# Nanobody substitutions against a bacterial acylphosphatase

The target is an acylphosphatase from Gammaproteobacteria: MQKKAINCIVSGRVQGVGFRMSTSQQCKLLGLKGWVRNLDNGNVEVYVCGDQNLLIQIHKWLLHGPSLAKVINVECVNTDYQEYEDFSIR

The starting binder is a nanobody (VHH): DVQLVESGGGLVQAGGSLRVSCAASGRIPSGSRLGWFRQAPGKEREFVAAIEWGGDSAYYADSVKGRFTISRDSAKNTVYLQMNSLKPEDTAVYYCAAIIISKSRSSDDYVNKLYWGQGTQVTVSS

Co-folded model of the target and the binder:
């Protein structure tokens, strides 16, 4: 089974630009589970679990984000797999 | 660029069935994902179903599992959503969505682009 999980911190101009909604749409179409939230420091945090190849794809997408975002950095770490029923915006 | 055109929406009585279609006007690489979202007035756009292009993997929201079936016809470059046992809460604009996944030759990077159709209205009367 290739199910894995990553936690990513996205920095830049990433709040107020549709980032959480776009991440959710990407993950739902890819079948990935987890959540995305805004952090008080202006960053976005994403926890995503699923097939390892799809995690690589969502990681690459996060480097760019939606068209209005200006992503400066994405730091992803492998983390413990947690079972989620869906992907949510927190 | 890919263009998505939905069709097949309409008015149907509760308990009835309806099929909506999404025709893609461009090349869809293997591994892309096509699917459906829906949005009722005053509500968030919500995921309905998706299918892997070039495969049999289909994926559904819990609220439609067992009632809706997503399928594809690669010869017609089309994705279908067969909606059975319709309920008034299924009333929404149904949007086709696609993630087109392609590999850049120069950098081995995959590029995900999300495309949306214009939407087709489905209304389920009680």

The site includes two helical stretches of the target, one carrying Gln25, Gln26, Lys28, Leu29 and Leu30, the other Leu54, Gln57, Ile58, Lys60 and Trp61. Target Gly31 lies in the loop after the first. The nanobody, numbered sequentially rather than by an antibody scheme, meets this surface with its three CDR loops and part of its framework.

All structures and outcomes here are computed rather than measured, and real binding may differ. Every substitution is in the binder, and each variant is compared with the reference, the best design so far.

## The CDR loops around the target's leucine pair

Problem: What does histidine in place of Tyr59, in CDR2, do to the starting design?

Solution: It is computed to be favorable, and the variant becomes the reference. Tyrosine simply rests against target Gly31. Histidine keeps that contact and hydrogen-bonds to the backbone of target Lys28 and Gly31, suggesting that its smaller, polar ring suits the end of this helix. Binder Asn112 also gains contact with target Trp61.

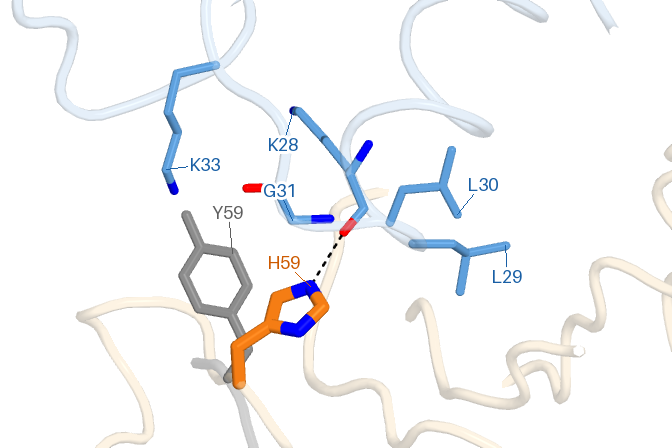
Histidine (orange) in place of Tyr59 (gray), with target Lys28, Leu29, Leu30, Gly31 and Lys33 (blue). Each close-up shows one of several predicted models, with close polar atoms joined by dashes; the text follows the consensus of the predictions, so the two can differ.

Problem: How does tyrosine fare in place of Arg33, in CDR1?

Solution: The change is computed to be strongly unfavorable. Arginine lies against target Leu30 and Leu54 and hydrogen-bonds to the Leu30 backbone. The variant has no reliable predicted pose, so it is unclear whether losing that bond is responsible.

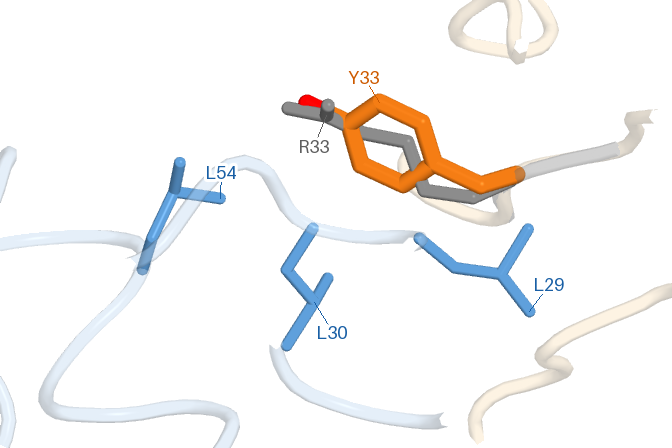
Tyrosine in place of Arg33, overlaid on the reference pose, with target Leu29, Leu30 and Leu54.

Problem: What about threonine in place of Ile99, in CDR3?

Solution: This is computed to be favorable and is carried forward. Isoleucine touches target Gln26, Leu29 and Leu30. Threonine retains both leucines and hydrogen-bonds to Gln26, so either its smaller size or its hydroxyl may help. Binder Arg33 gains contact with target Leu29, while Phe47 loses it and Asn112 loses target Trp61.

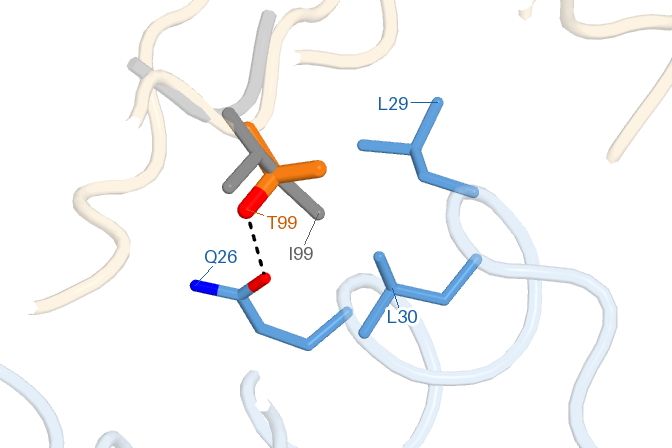
Threonine in place of Ile99, with target Gln26, Leu29 and Leu30.

Problem: Does isoleucine in place of Ser57, in CDR2, make a difference?

Solution: It is computed to be about neutral, so serine stays. Neither residue makes lasting contact with the target, which probably leaves the added hydrophobic surface without a partner.

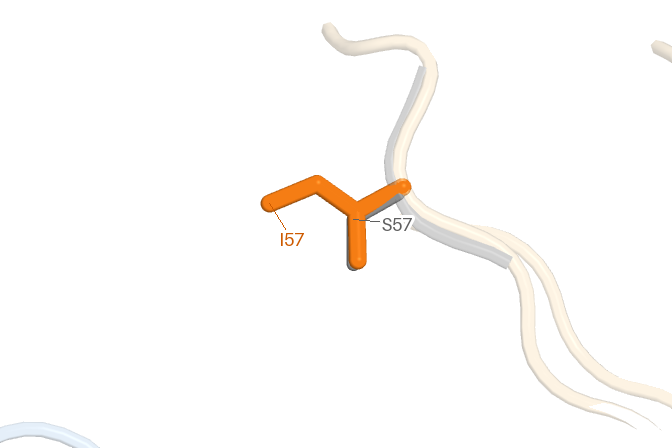
Isoleucine in place of Ser57, with no target residue near enough to draw.

## The ends of CDR3, with CDR1 and CDR2

Problem: What follows from isoleucine in place of Gly31 and leucine in place of Gly35, in CDR1, together with phenylalanine in place of Ala98 and asparagine in place of Leu114, in CDR3?

Solution: The combination is computed to be highly unfavorable, with no dependable pose. In the reference, binder Gly31 grazes target Gln57, Gly35 and Ala98 graze target Leu29, and Leu114 sits against target Gln25. Three small residues grow and a hydrophobic one turns polar, but no single substitution can be blamed.

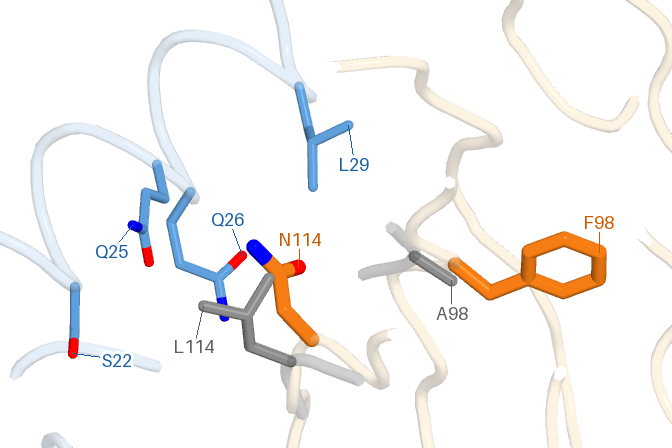
Asparagine in place of Leu114 and phenylalanine in place of Ala98, overlaid on the reference pose, with target Ser22, Gln25, Gln26 and Leu29.

Problem: How does phenylalanine in place of His59, in CDR2, compare?

Solution: The computed effect is unfavorable. Phenylalanine touches target Leu29, Leu30 and Gly31 but cannot reproduce histidine's hydrogen bonds to the backbone. Those bonds appear to be worth more than the extra nonpolar contact.

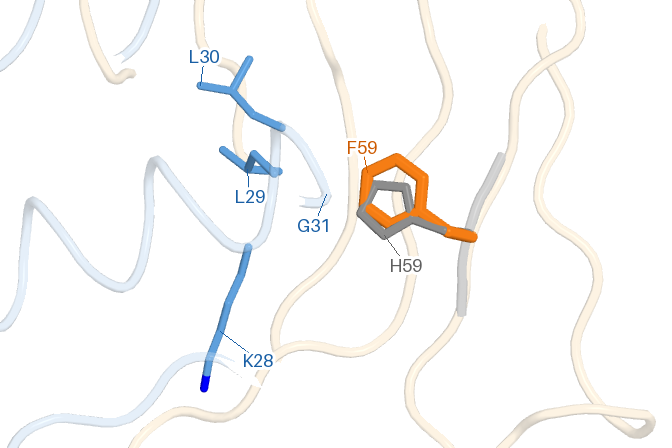
Phenylalanine in place of His59, with target Lys28, Leu29, Leu30 and Gly31.

Problem: And histidine in place of Leu114, in CDR3?

Solution: That is computed to be very unfavorable. Histidine keeps leucine's contact with target Gln25 and adds Leu29, while binder Thr99 loses target Leu30. A flat, polar ring may disturb the packing around the leucine pair.

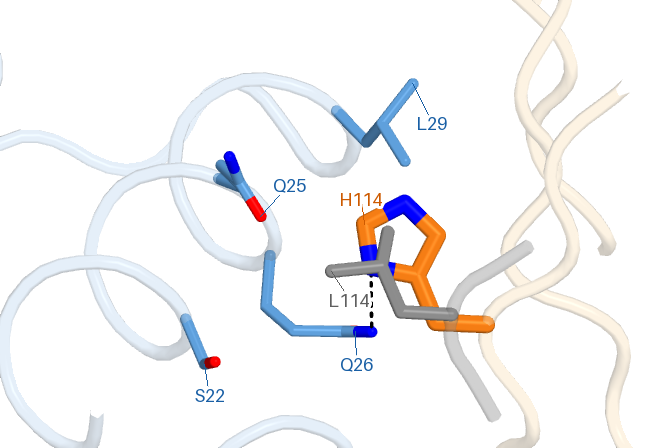
Histidine in place of Leu114, with target Ser22, Gln25, Gln26 and Leu29.

Problem: What happens with leucine in place of Ala98, in CDR3?

Solution: The computed outcome is essentially unchanged, and alanine remains. Both residues only brush target Leu29, so the larger one apparently adds little to the interface. A new hydrogen bond from the backbone of binder Ser104 to target Lys60 brings no net gain.

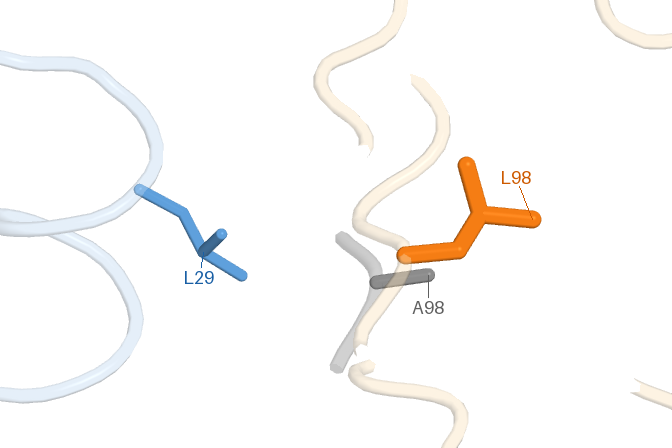
Leucine in place of Ala98, with target Leu29.

## CDR1 and the loops beside it

Problem: What is the effect of isoleucine in place of Arg33, in CDR1?

Solution: It is computed to be strongly unfavorable. Arginine now spans target Leu29, Leu30 and Leu54, whereas the variant finds no trustworthy pose. Isoleucine is hydrophobic like those partners, but may be too short to cover them.

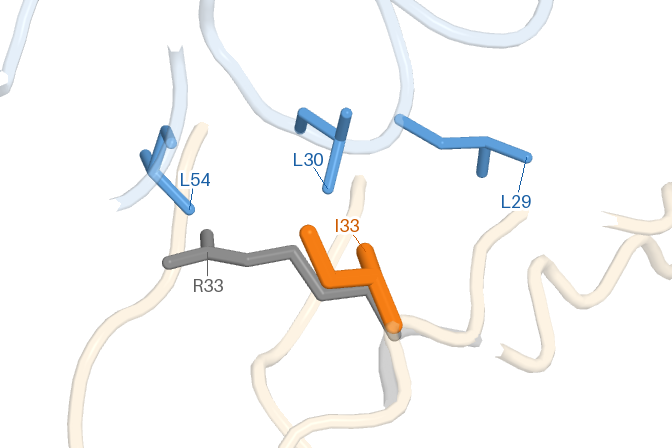
Isoleucine in place of Arg33, overlaid on the reference pose, with target Leu29, Leu30 and Leu54.

Problem: How does tyrosine do in place of Lys113, in CDR3?

Solution: This substitution is computed to be highly unfavorable, and the pose becomes uncertain. Lysine has only a glancing contact with target Gln26, too little to explain so large an effect.

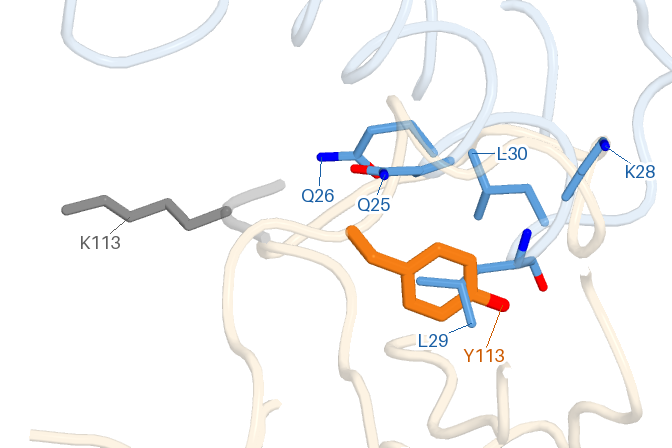
Tyrosine in place of Lys113, overlaid on the reference pose, with target Gln25, Gln26, Lys28, Leu29 and Leu30.

Problem: What about tyrosine in place of Leu34, in CDR1?

Solution: The variant is computed to be unfavorable, for reasons the contacts do not reveal. Either residue scarcely reaches target Leu29, and binder Asn112 even gains contact with target Trp61 and a hydrogen bond to the Gln57 backbone. Position 34 usually points into a nanobody's core, where tyrosine might fit poorly.

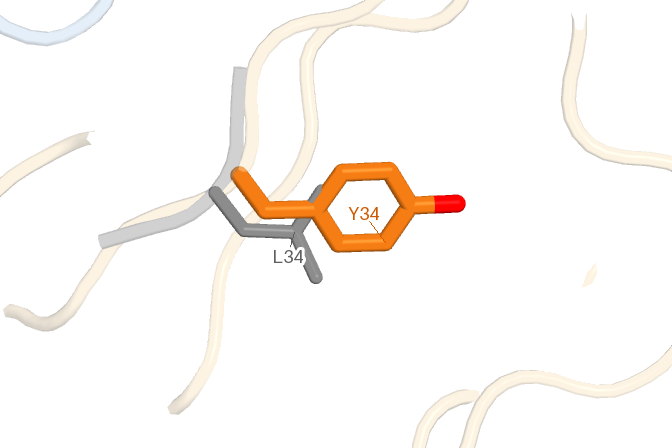
Tyrosine in place of Leu34, with no target residue near enough to draw.

Problem: What does lysine in place of Gly35, in CDR1, bring?

Solution: Its computed effect is very unfavorable, with no convincing pose. Glycine sits just within reach of target Leu29 and may leave room for it. A long, charged side chain would plausibly crowd that space.

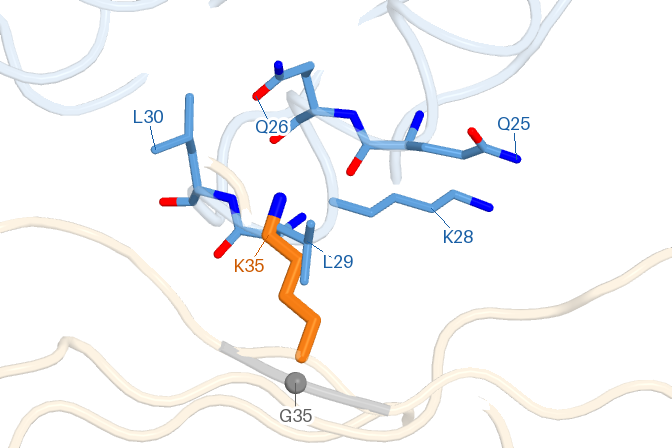
Lysine in place of Gly35, overlaid on the reference pose, with target Gln25, Gln26, Lys28, Leu29 and Leu30.

Problem: How does glutamate fare in place of His59, in CDR2?

Solution: It is computed to be unfavorable. Glutamate keeps contact with target Gly31 and forms a salt bridge with target Lys33, but the backbone hydrogen bonds disappear, and binder Leu114 loses target Gln25. A charged carboxylate cannot donate to backbone carbonyls, and the salt bridge seems not to compensate.

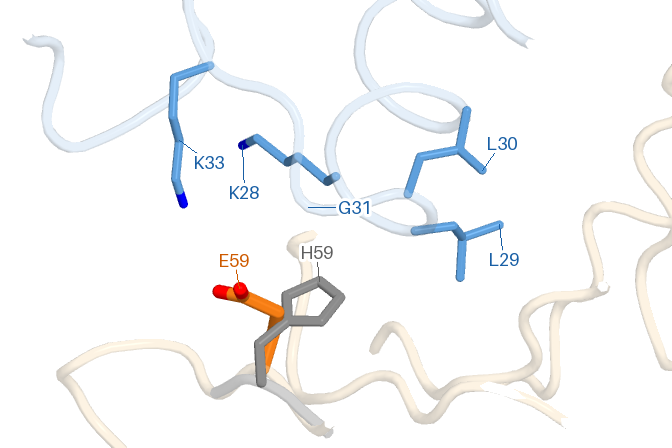
Glutamate in place of His59, with target Lys28, Leu29, Leu30, Gly31 and Lys33.

## CDR3 and position 33

Problem: What comes of aspartate in place of Ala97, at the start of CDR3?

Solution: The change is computed to be strongly unfavorable. Alanine nestles against target Leu29, while the variant cannot be placed with confidence. Burying a charge beside that leucine would likely be costly.

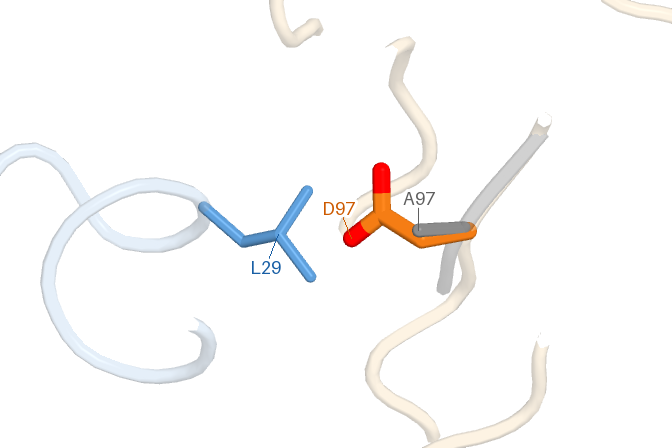
Aspartate in place of Ala97, overlaid on the reference pose, with target Leu29.

Problem: What results from tyrosine in place of Arg33, in CDR1, combined with valine in place of Thr99, aspartate in place of Tyr110 and methionine in place of Asn112, in CDR3?

Solution: Together they are computed to be favorable, and all four enter the reference. Tyr33 covers the same three target leucines as arginine. Val99 gives up the hydrogen bond to target Gln26 but still touches it, along with Leu29 and Leu30. Tyr110 merely skims target Lys60, whereas Asp110 rests on target Gln57 and hydrogen-bonds to it.

Met112 trades asparagine's hydrogen bond to Gln57 for contact with target Gln26, Leu30, Gln57, Ile58 and Trp61. Its flexible, nonpolar chain plausibly suits this patch between the helices. Binder Phe47 also regains target Leu29, and His59 adds a hydrogen bond to that leucine's backbone.

No one substitution can take the credit. Tyr33 is strongly unfavorable alone in an earlier reference, so its effect seems to depend on its neighbors.

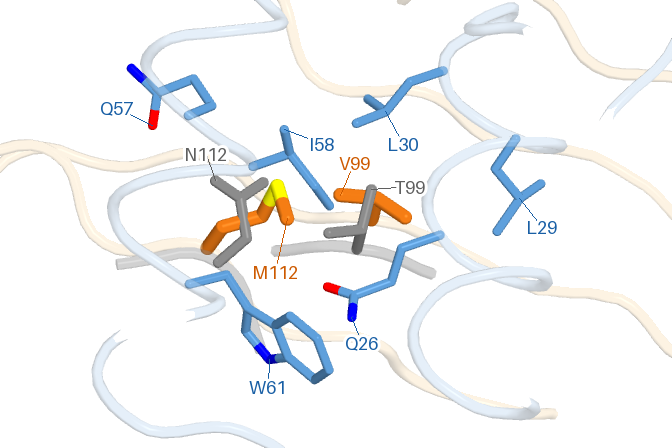
Methionine in place of Asn112 and valine in place of Thr99, with target Gln26, Leu29, Leu30, Gln57, Ile58 and Trp61.

Problem: What does proline in place of Tyr33, in CDR1, do?

Solution: It is computed to be highly unfavorable. Proline keeps target Leu29 and Leu30 but loses Leu54. Binder Val99 also loses target Leu30, and Leu114 loses target Gln26. Short reach and a constrained backbone may both contribute.

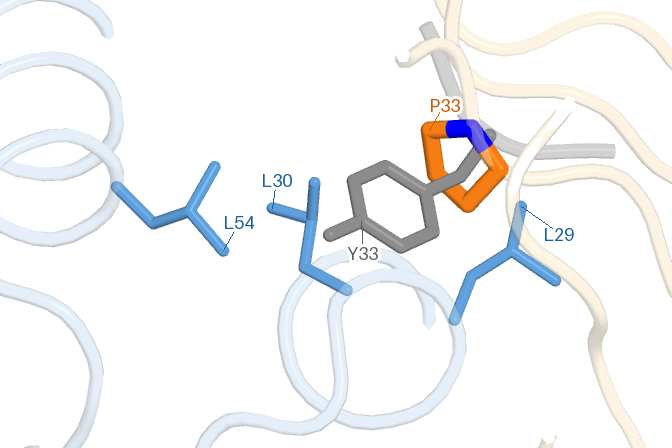
Proline in place of Tyr33, with target Leu29, Leu30 and Leu54.

## The whole interface

The best design carries Tyr33, His59, Val99, Asp110 and Met112. It has a confidently predicted interface and is computed to be far more favorable than the start.

Its sequence is: DVQLVESGGGLVQAGGSLRVSCAASGRIPSGSYLGWFRQAPGKEREFVAAIEWGGDSAHYADSVKGRFTISRDSAKNTVYLQMNSLKPEDTAVYYCAAVIISKSRSSDDDVMKLYWGQGTQVTVSS

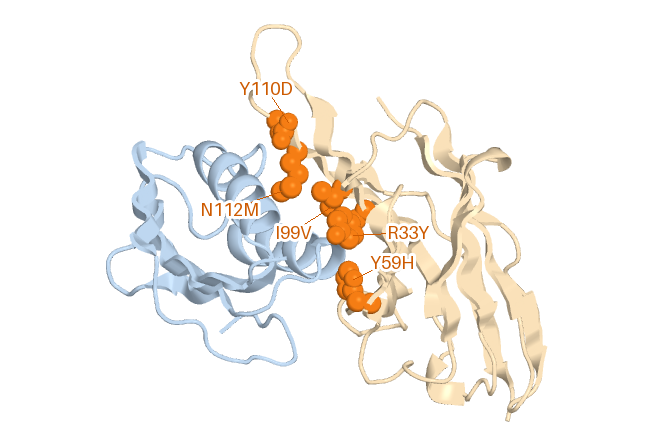
The final complex, with the target in pale blue, the binder in pale orange and side chains that differ from the start as orange spheres.

The predictions favor enclosing target Leu29 and Leu30 in a largely nonpolar surface. Binder Phe37, Phe47, Ala50 and Ala97 surround Leu29, and a small, branched residue at 99 meets both leucines. Position 33 appears to need enough length to reach target Leu54, supplied by arginine or, in the final setting, tyrosine.

At the edges, the predictions favor histidine at 59 for hydrogen bonds to the target backbone, and leucine at 114 beside the target's first helix. As part of the final combination, they also favor methionine at 112 between the helices and aspartate at 110 against target Gln57.

They argue against charged residues at binder positions 35 and 97, isoleucine or proline at 33, phenylalanine or glutamate at 59, histidine at 114, and tyrosine at 34 or 113.